User: How does a nanobody grip a mostly helical surface crowded with glutamates, with a few basic and hydrophobic side chains mixed in? The target is the bacterial ribonuclease VapC.

Target: MNVVLDANFIVAAITPNPFREAAEKMLEFWQNEKTNLHAPELARYEVANALTRSISAGLWGQESLEEFCNEIAFLPITYHPIVGEEARIVEIALSLSRRSAYDAAYLALAESLKAELWTLDGPLYRNAIGCGFNLRLLERS

Starting nanobody: EVQLVESGGGLVQAGESLRLSCAASGSTSNIFKMGWYRQPPGKQREGVAAIGKYGYLYYAESVKGRFAISKANAKNTVYLQMNSLRPEDTAVYYCKVRKGDDLYWGQGTQVTVSS

In silico complex, binder last:
């Protein structure tokens, strides 16, 4: 089985936050089911951006960065380039009435792998599920 | 507070095995993750292996297939079985525990692997 992880799921799994325990519980479930974890390469940049914003805002000190990077390295995620998927990504973005393609890259990967996309983004979830995409919203424990 | 006591380090030859242990004491309820980090000479500390509350296993790519982490819940003790040791595994190995969002570190134990 395959799942695709949104950047916000990855951040939830590796940082102090109310969703961390739920994300780690799902990681345990997937390991027990021998489920493969995937993300687009874009996710690396989005995770780095999320950490940058949180540290700049004073949520954590810069000394936490070593810990977060080590936690990311522990996650057994296969990262995928978008080569050959550009047209499908644009089609998905337009079908969701989006002005940018970032969320669509995750959905395109999930579609190509016949996988669920796991996200914490409620607006994305509601929009994409209504359009027939396969995704799940992570809920707090 | 959580106190951590590491043991099992030492000097070994390449290809040999060591088993590290880390016993947690004090306020040990709600420990979510226990694991091992290492600091090679002249390098930054890096994660080696960890085990989560729900049994999820974390391994650095450089040790997969050679190292195995396990936990004895009744003893609040985590073990690192290190097989097929290489000179590159030479480091101070630290136990780390996460209780809630608080982090606790052991004093470190030296592992030296000679060729």
């Amino acid at each position: 089985m395959n799942v695709v992880l949104d950047a916000n799921f990855i951040v939830a799994a590796i940082t102090p936050n109310p969703f961390r325990e739920a994300a780690e519980k799902m990681l345990e479930f997937w390991q027990n089911e021998k489920t493969n974890l995937h993300a687009p390469e874009l996710a690396r940049y989005e995770v780095a951006n999320a950490l940058t914003r949180s540290i700049s805002a004073g949520l954590w000190g810069q000394e936490s960065l070593e810990e977060f990077c080590n936690e990311i390295a522990f996650l057994p995620i296969t990262y995928h380039p978008i080569v050959g998927e550009e047209a499908r990504i644009v089609e998905i973005a337009l079908s969701l009435s989006r002005r940018s393609a970032y969320d669509a890259a995750y959905l395109a990967l999930a579609e190509s792998l016949k996988a669920e996309l796991w996200t914490l983004d409620g607006p994305l979830y509601r929009n994409a599920i209504g359009c027939g995409f396969n995704l799940r919203l992570l809920e707090r424990s | 507070e959580v106190q951590l006591v590491e043991s099992g380090g030492g000097l070994v030859q390449a290809g040999e095995s060591l088993r590290l242990s880390c016993a947690a004491s004090g306020s040990t309820s709600n420990i979510f993750k226990m694991g091992w980090y290492r600091q090679p000479p002249g390098k930054q500390r890096e994660g080696v292996a960890a085990i989560g509350k729900y049994g999820y296993l974390y391994y650095a790519e450089s040790v997969k297939g050679r190292f195995a982490i396990s936990k004895a819940n009744a003893k609040n003790t985590v073990y690192l079985q290190m097989n097929s040791l290489r000179p590159e595994d030479t480091a101070v190995y630290y136990c780390k525990v996460r209780k809630g969002d608080d982090l606790y570190w052991g004093q470190g134990t030296q592992v030296t692997v000679s060729s």

Expert: It has to accommodate closely spaced charges while covering the nonpolar patches. Structures and outcomes here are computed, not measured, and reflect how a predictive model rates each variant's interface. Numbering is sequential along each chain, not by an antibody scheme. Each design modifies the best so far, the incumbent.

User: What does Y56R do in the binder's CDR2?

Expert: Predicted affinity is much higher, so this becomes the incumbent. Tyr56 rests against the target's Leu27, Glu28, Gln31 and Pro76. Arg56 keeps the first two contacts and adds a salt bridge to Glu24, which the binder's Arg98 relinquishes. A long cation probably suits this spot by lying along the helix while reaching a carboxylate.

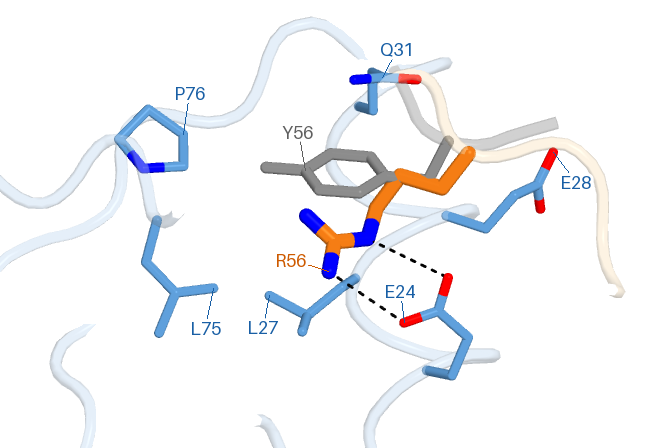
Y56R, with the old side chain gray, the new one orange and target residues blue, including Glu24, Leu27 and Glu28. These views use one predicted model apiece and draw its polar contacts as dashes; a bond that most other predictions lack is treated as absent in the text.

User: And L57Q, next door?

Expert: It ranks far worse. Leu57's backbone hydrogen-bonds to the target's Gln31, whereas Gln57 only grazes it, and Arg56 loses its salt bridge. Since the bond comes from the backbone, the side chain may act indirectly, by positioning the loop.

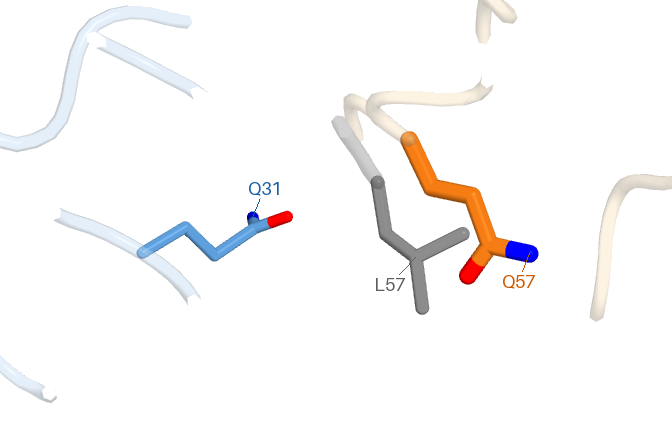
L57Q beside the target's Gln31.

User: What about Y54F, also in CDR2?

Expert: Predicted binding is much weaker. Tyr54 hydrogen-bonds to the target's Glu21 and lies against Glu21, Glu24, Lys25 and Glu28. Phe54 retains only Lys25 and Glu28, suggesting that the hydroxyl anchors the ring.

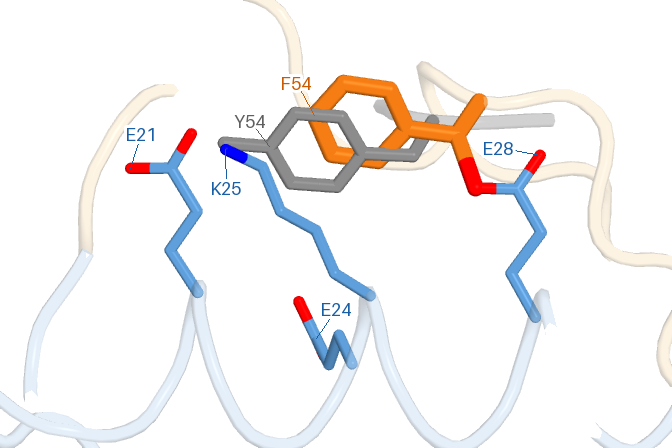
Y54F with the target's Glu21, Glu24, Lys25 and Glu28.

User: What if R56D reverses the charge at 56?

Expert: Predicted affinity falls sharply, and the model finds no reliable placement for the nanobody. A short acid replaces Arg56's salt bridge, and plausibly repels the target's Glu24 and Glu28.

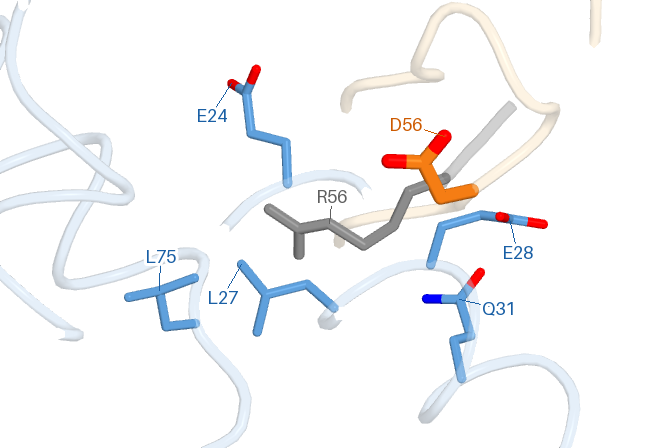
R56D near the target's Glu24, Leu27 and Glu28.

User: How does R98S/L103K fare in CDR3?

Expert: Predicted affinity is essentially unchanged, so the incumbent stays. Ser98 removes a positive charge near the target's Arg20 but gives up Arg98's salt bridge to Glu67. Lys103 keeps Leu103's contact with Glu67 and adds a bridge there. The effects may cancel.

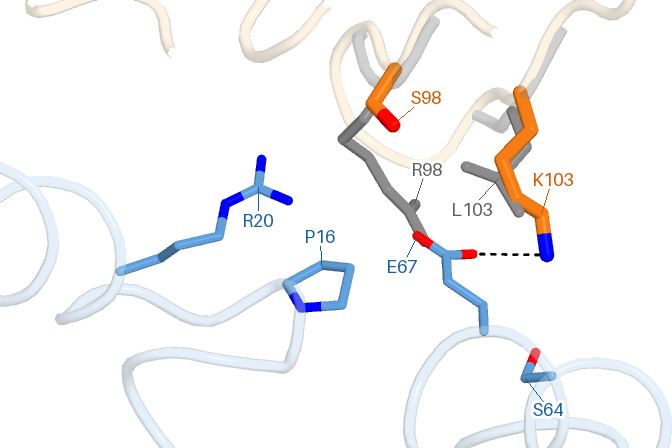
R98S/L103K with the target's Arg20 and Glu67.

User: And L57M/L103V?

Expert: The pair is predicted to impair binding severely. Leu57's backbone bond to the target's Gln31 and Leu103's contact with Glu67 give way to an uncertain binding mode. Both replacements remain hydrophobic, and neither can be singled out.

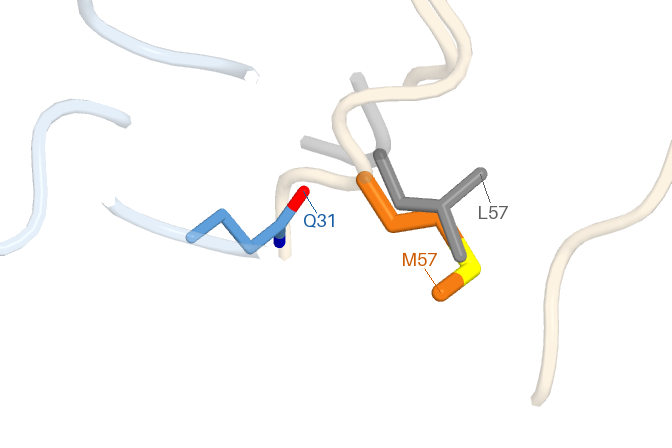
L57M beside the target's Gln31.

User: What happens with R98G/D101N in CDR3?

Expert: This design ranks far worse, with no dependable arrangement of the complex. In the incumbent, Arg98 pairs with the target's Glu67 and Asp101 brushes Pro16. Glycine might loosen the loop, but the two changes cannot be separated.

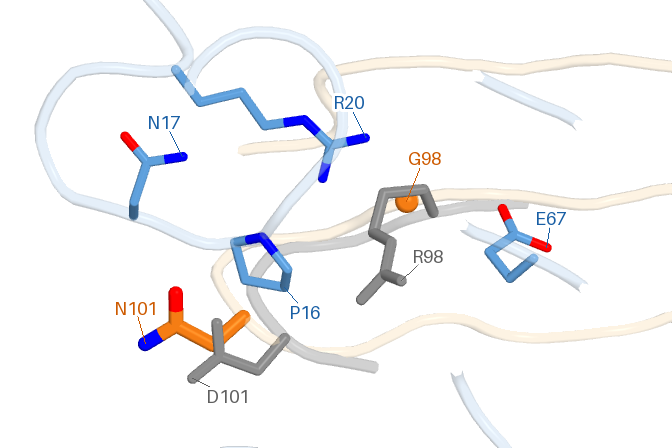
R98G/D101N with the target's Pro16, Arg20 and Glu67.

User: Back in CDR2, what does G55K do?

Expert: Predicted affinity decreases. Gly55 skims the target's Glu28 and Gln31, while Lys55 finds no lasting partner and Arg56 packs less against Glu24. The loop may need glycine's backbone freedom.

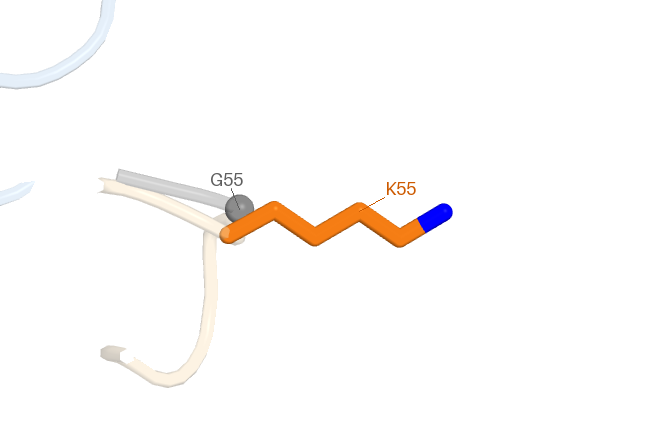
G55K, with no target residue close enough to be drawn.

User: What about R98E?

Expert: Predicted binding is much stronger, making this the incumbent, with Y56R retained. Arg98 bridges to the target's Glu67 but sits near Arg20, a like charge. Glu98 instead forms a salt bridge with Arg20. That pairing apparently outweighs its proximity to Glu67 and Glu71, and the loss of the binder's Arg45 bridge to Glu66 and Gly100 backbone bond to Arg20.

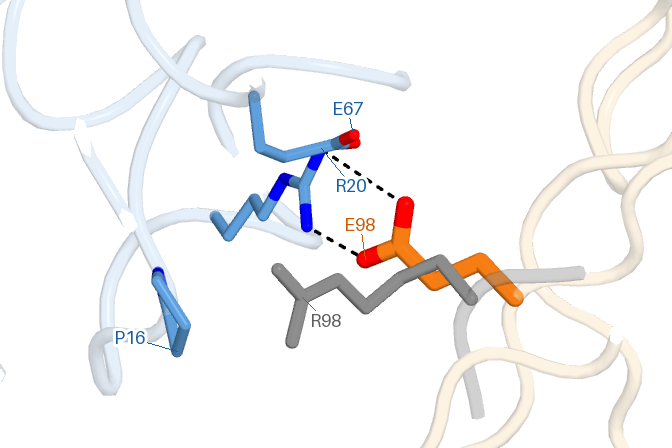
R98E with the target's Pro16, Arg20 and Glu67.

User: How does L57E/Y59A in CDR2 compare?

Expert: Predicted affinity is lower. Glu57 preserves the backbone bond to the target's Gln31, and Ala59, like Tyr59, scarcely reaches Phe74. These contacts do not explain the decline.

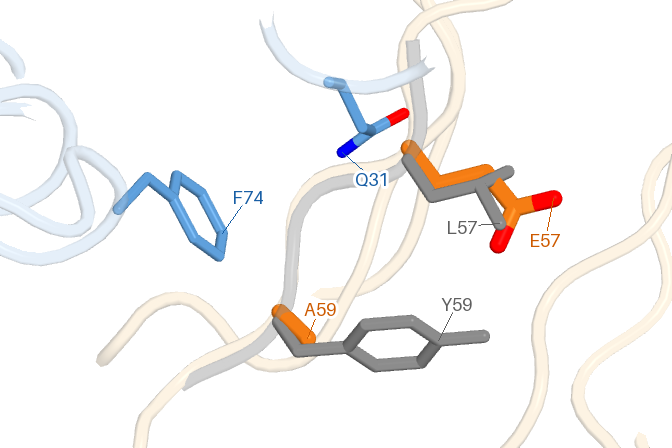
L57E/Y59A with the target's Gln31 and Phe74.

User: And R56F?

Expert: It is predicted to impair binding. Phe56 touches the target's Leu27, Glu28, Gln31 and Pro76, as the original tyrosine does, but lacks Arg56's bridge to Glu24. The binder's Gly47 also loses a backbone bond to Asn70. Aromatic packing seems a poor substitute for the charge pair.

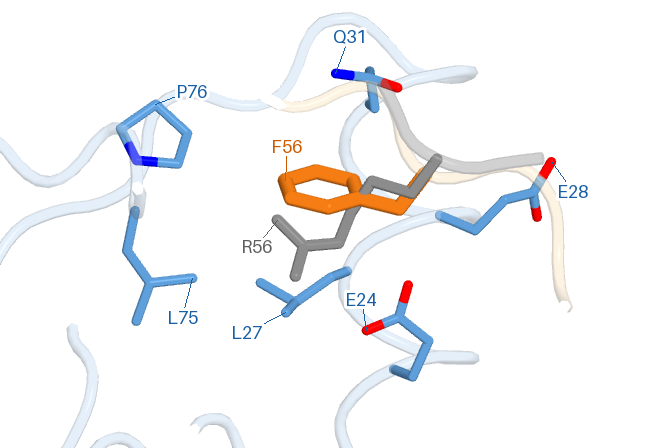
R56F with the target's Glu24, Leu27, Glu28, Gln31 and Pro76.

User: What about R56F/L103D together?

Expert: Predicted binding is far weaker than the incumbent's. Phe56 again forfeits the bridge to the target's Glu24, and Asp103 replaces leucine's packing on Glu67 with a like charge. The drop exceeds that of R56F alone, so repulsion at 103 probably adds to the cost.

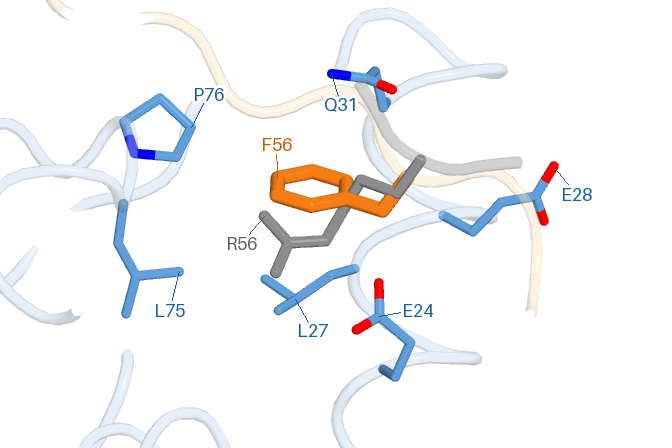
R56F near the target's Glu24, Leu27 and Glu28.

User: What does Y59F/L103R do?

Expert: Predicted affinity increases, and both changes join the incumbent. Phe59 stays at the fringe of the target's Phe74, like Tyr59. Arg103 keeps leucine's packing against Glu67 and adds a salt bridge, despite lying near Arg20. That bridge is a plausible contributor, but neither change is isolated, and Lys103's similar bridge brings no net gain alongside R98S.

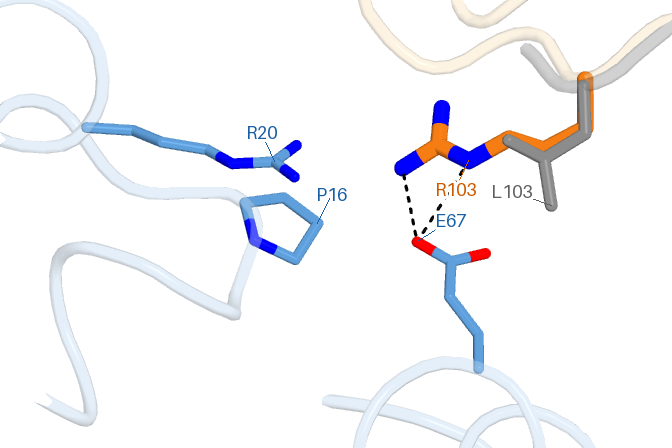
L103R with the target's Pro16, Arg20 and Glu67.

User: And K33N/R56H, spanning CDR1 and CDR2?

Expert: The pair ranks far worse, and the model cannot settle on a pose. Lys33 bridges to the target's Glu71 and Arg56 to Glu24. Asparagine and a mostly neutral histidine would likely replace neither bridge, though their separate costs are unknown.

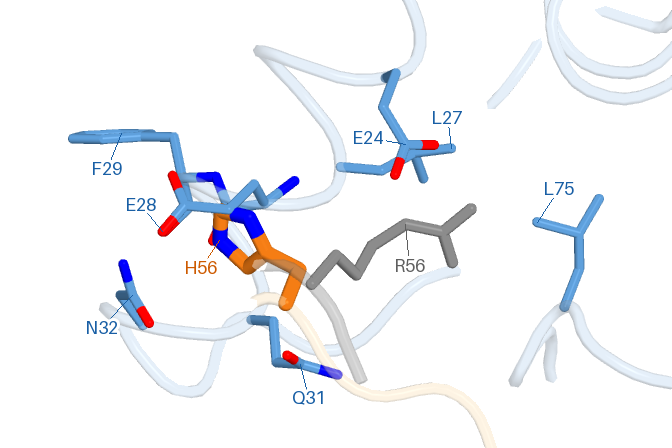
R56H, laid onto the earlier design's pose, near the target's Glu24, Leu27 and Glu28.

User: What about K33Y?

Expert: Predicted affinity is much lower. Tyr33 trades lysine's salt bridge to the target's Glu71 for a hydrogen bond. Although this removes a like charge near Arg20, and the binder's Lys96 picks up Glu71, a cation at 33 appears to serve better.

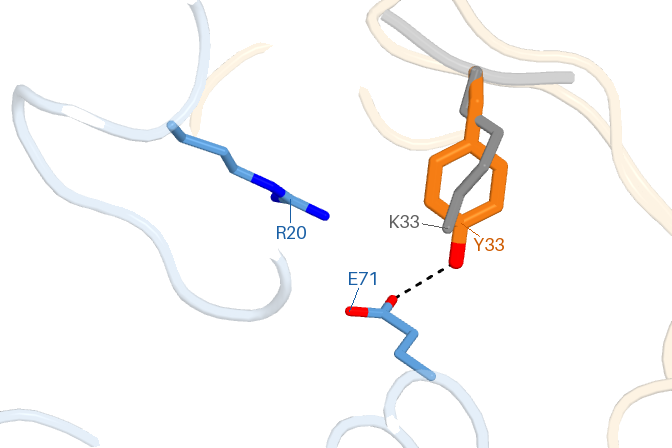
K33Y with the target's Arg20 and Glu71.

User: Which design is best overall?

Expert: The one carrying Y56R/Y59F/R98E/L103R, which ranks far better than the start and has a confidently predicted interface.

Final nanobody: EVQLVESGGGLVQAGESLRLSCAASGSTSNIFKMGWYRQPPGKQREGVAAIGKYGRLYFAESVKGRFAISKANAKNTVYLQMNSLRPEDTAVYYCKVEKGDDRYWGQGTQVTVSS

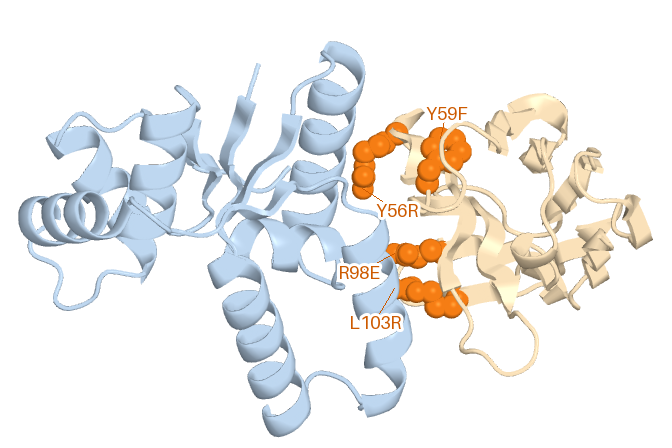
The final complex, with the target pale blue, the binder pale orange and side chains differing from the start as orange spheres.

User: What does this target want from a binder?

Expert: The predictions favor charges matched to individual partners. The strongest evidence is for binder Arg56 facing target Glu24, Lys33 facing Glu71, and an acid, Glu98, facing Arg20. Arg103 against Glu67 is favored too, though only in combination with Phe59. Supporting salt bridges join binder Lys53, Arg45 and Lys96 to target Glu21, Glu66 and Glu67, respectively, but these positions are not varied.

In CDR2, the predictions favor Tyr54 with its hydroxyl for the target's Glu21, glycine at 55, and leucine at 57, whose backbone meets Gln31. They disfavor acids at 56 and 103, aromatics in place of Arg56 or Lys33, and extra positive charge with no partner to reach.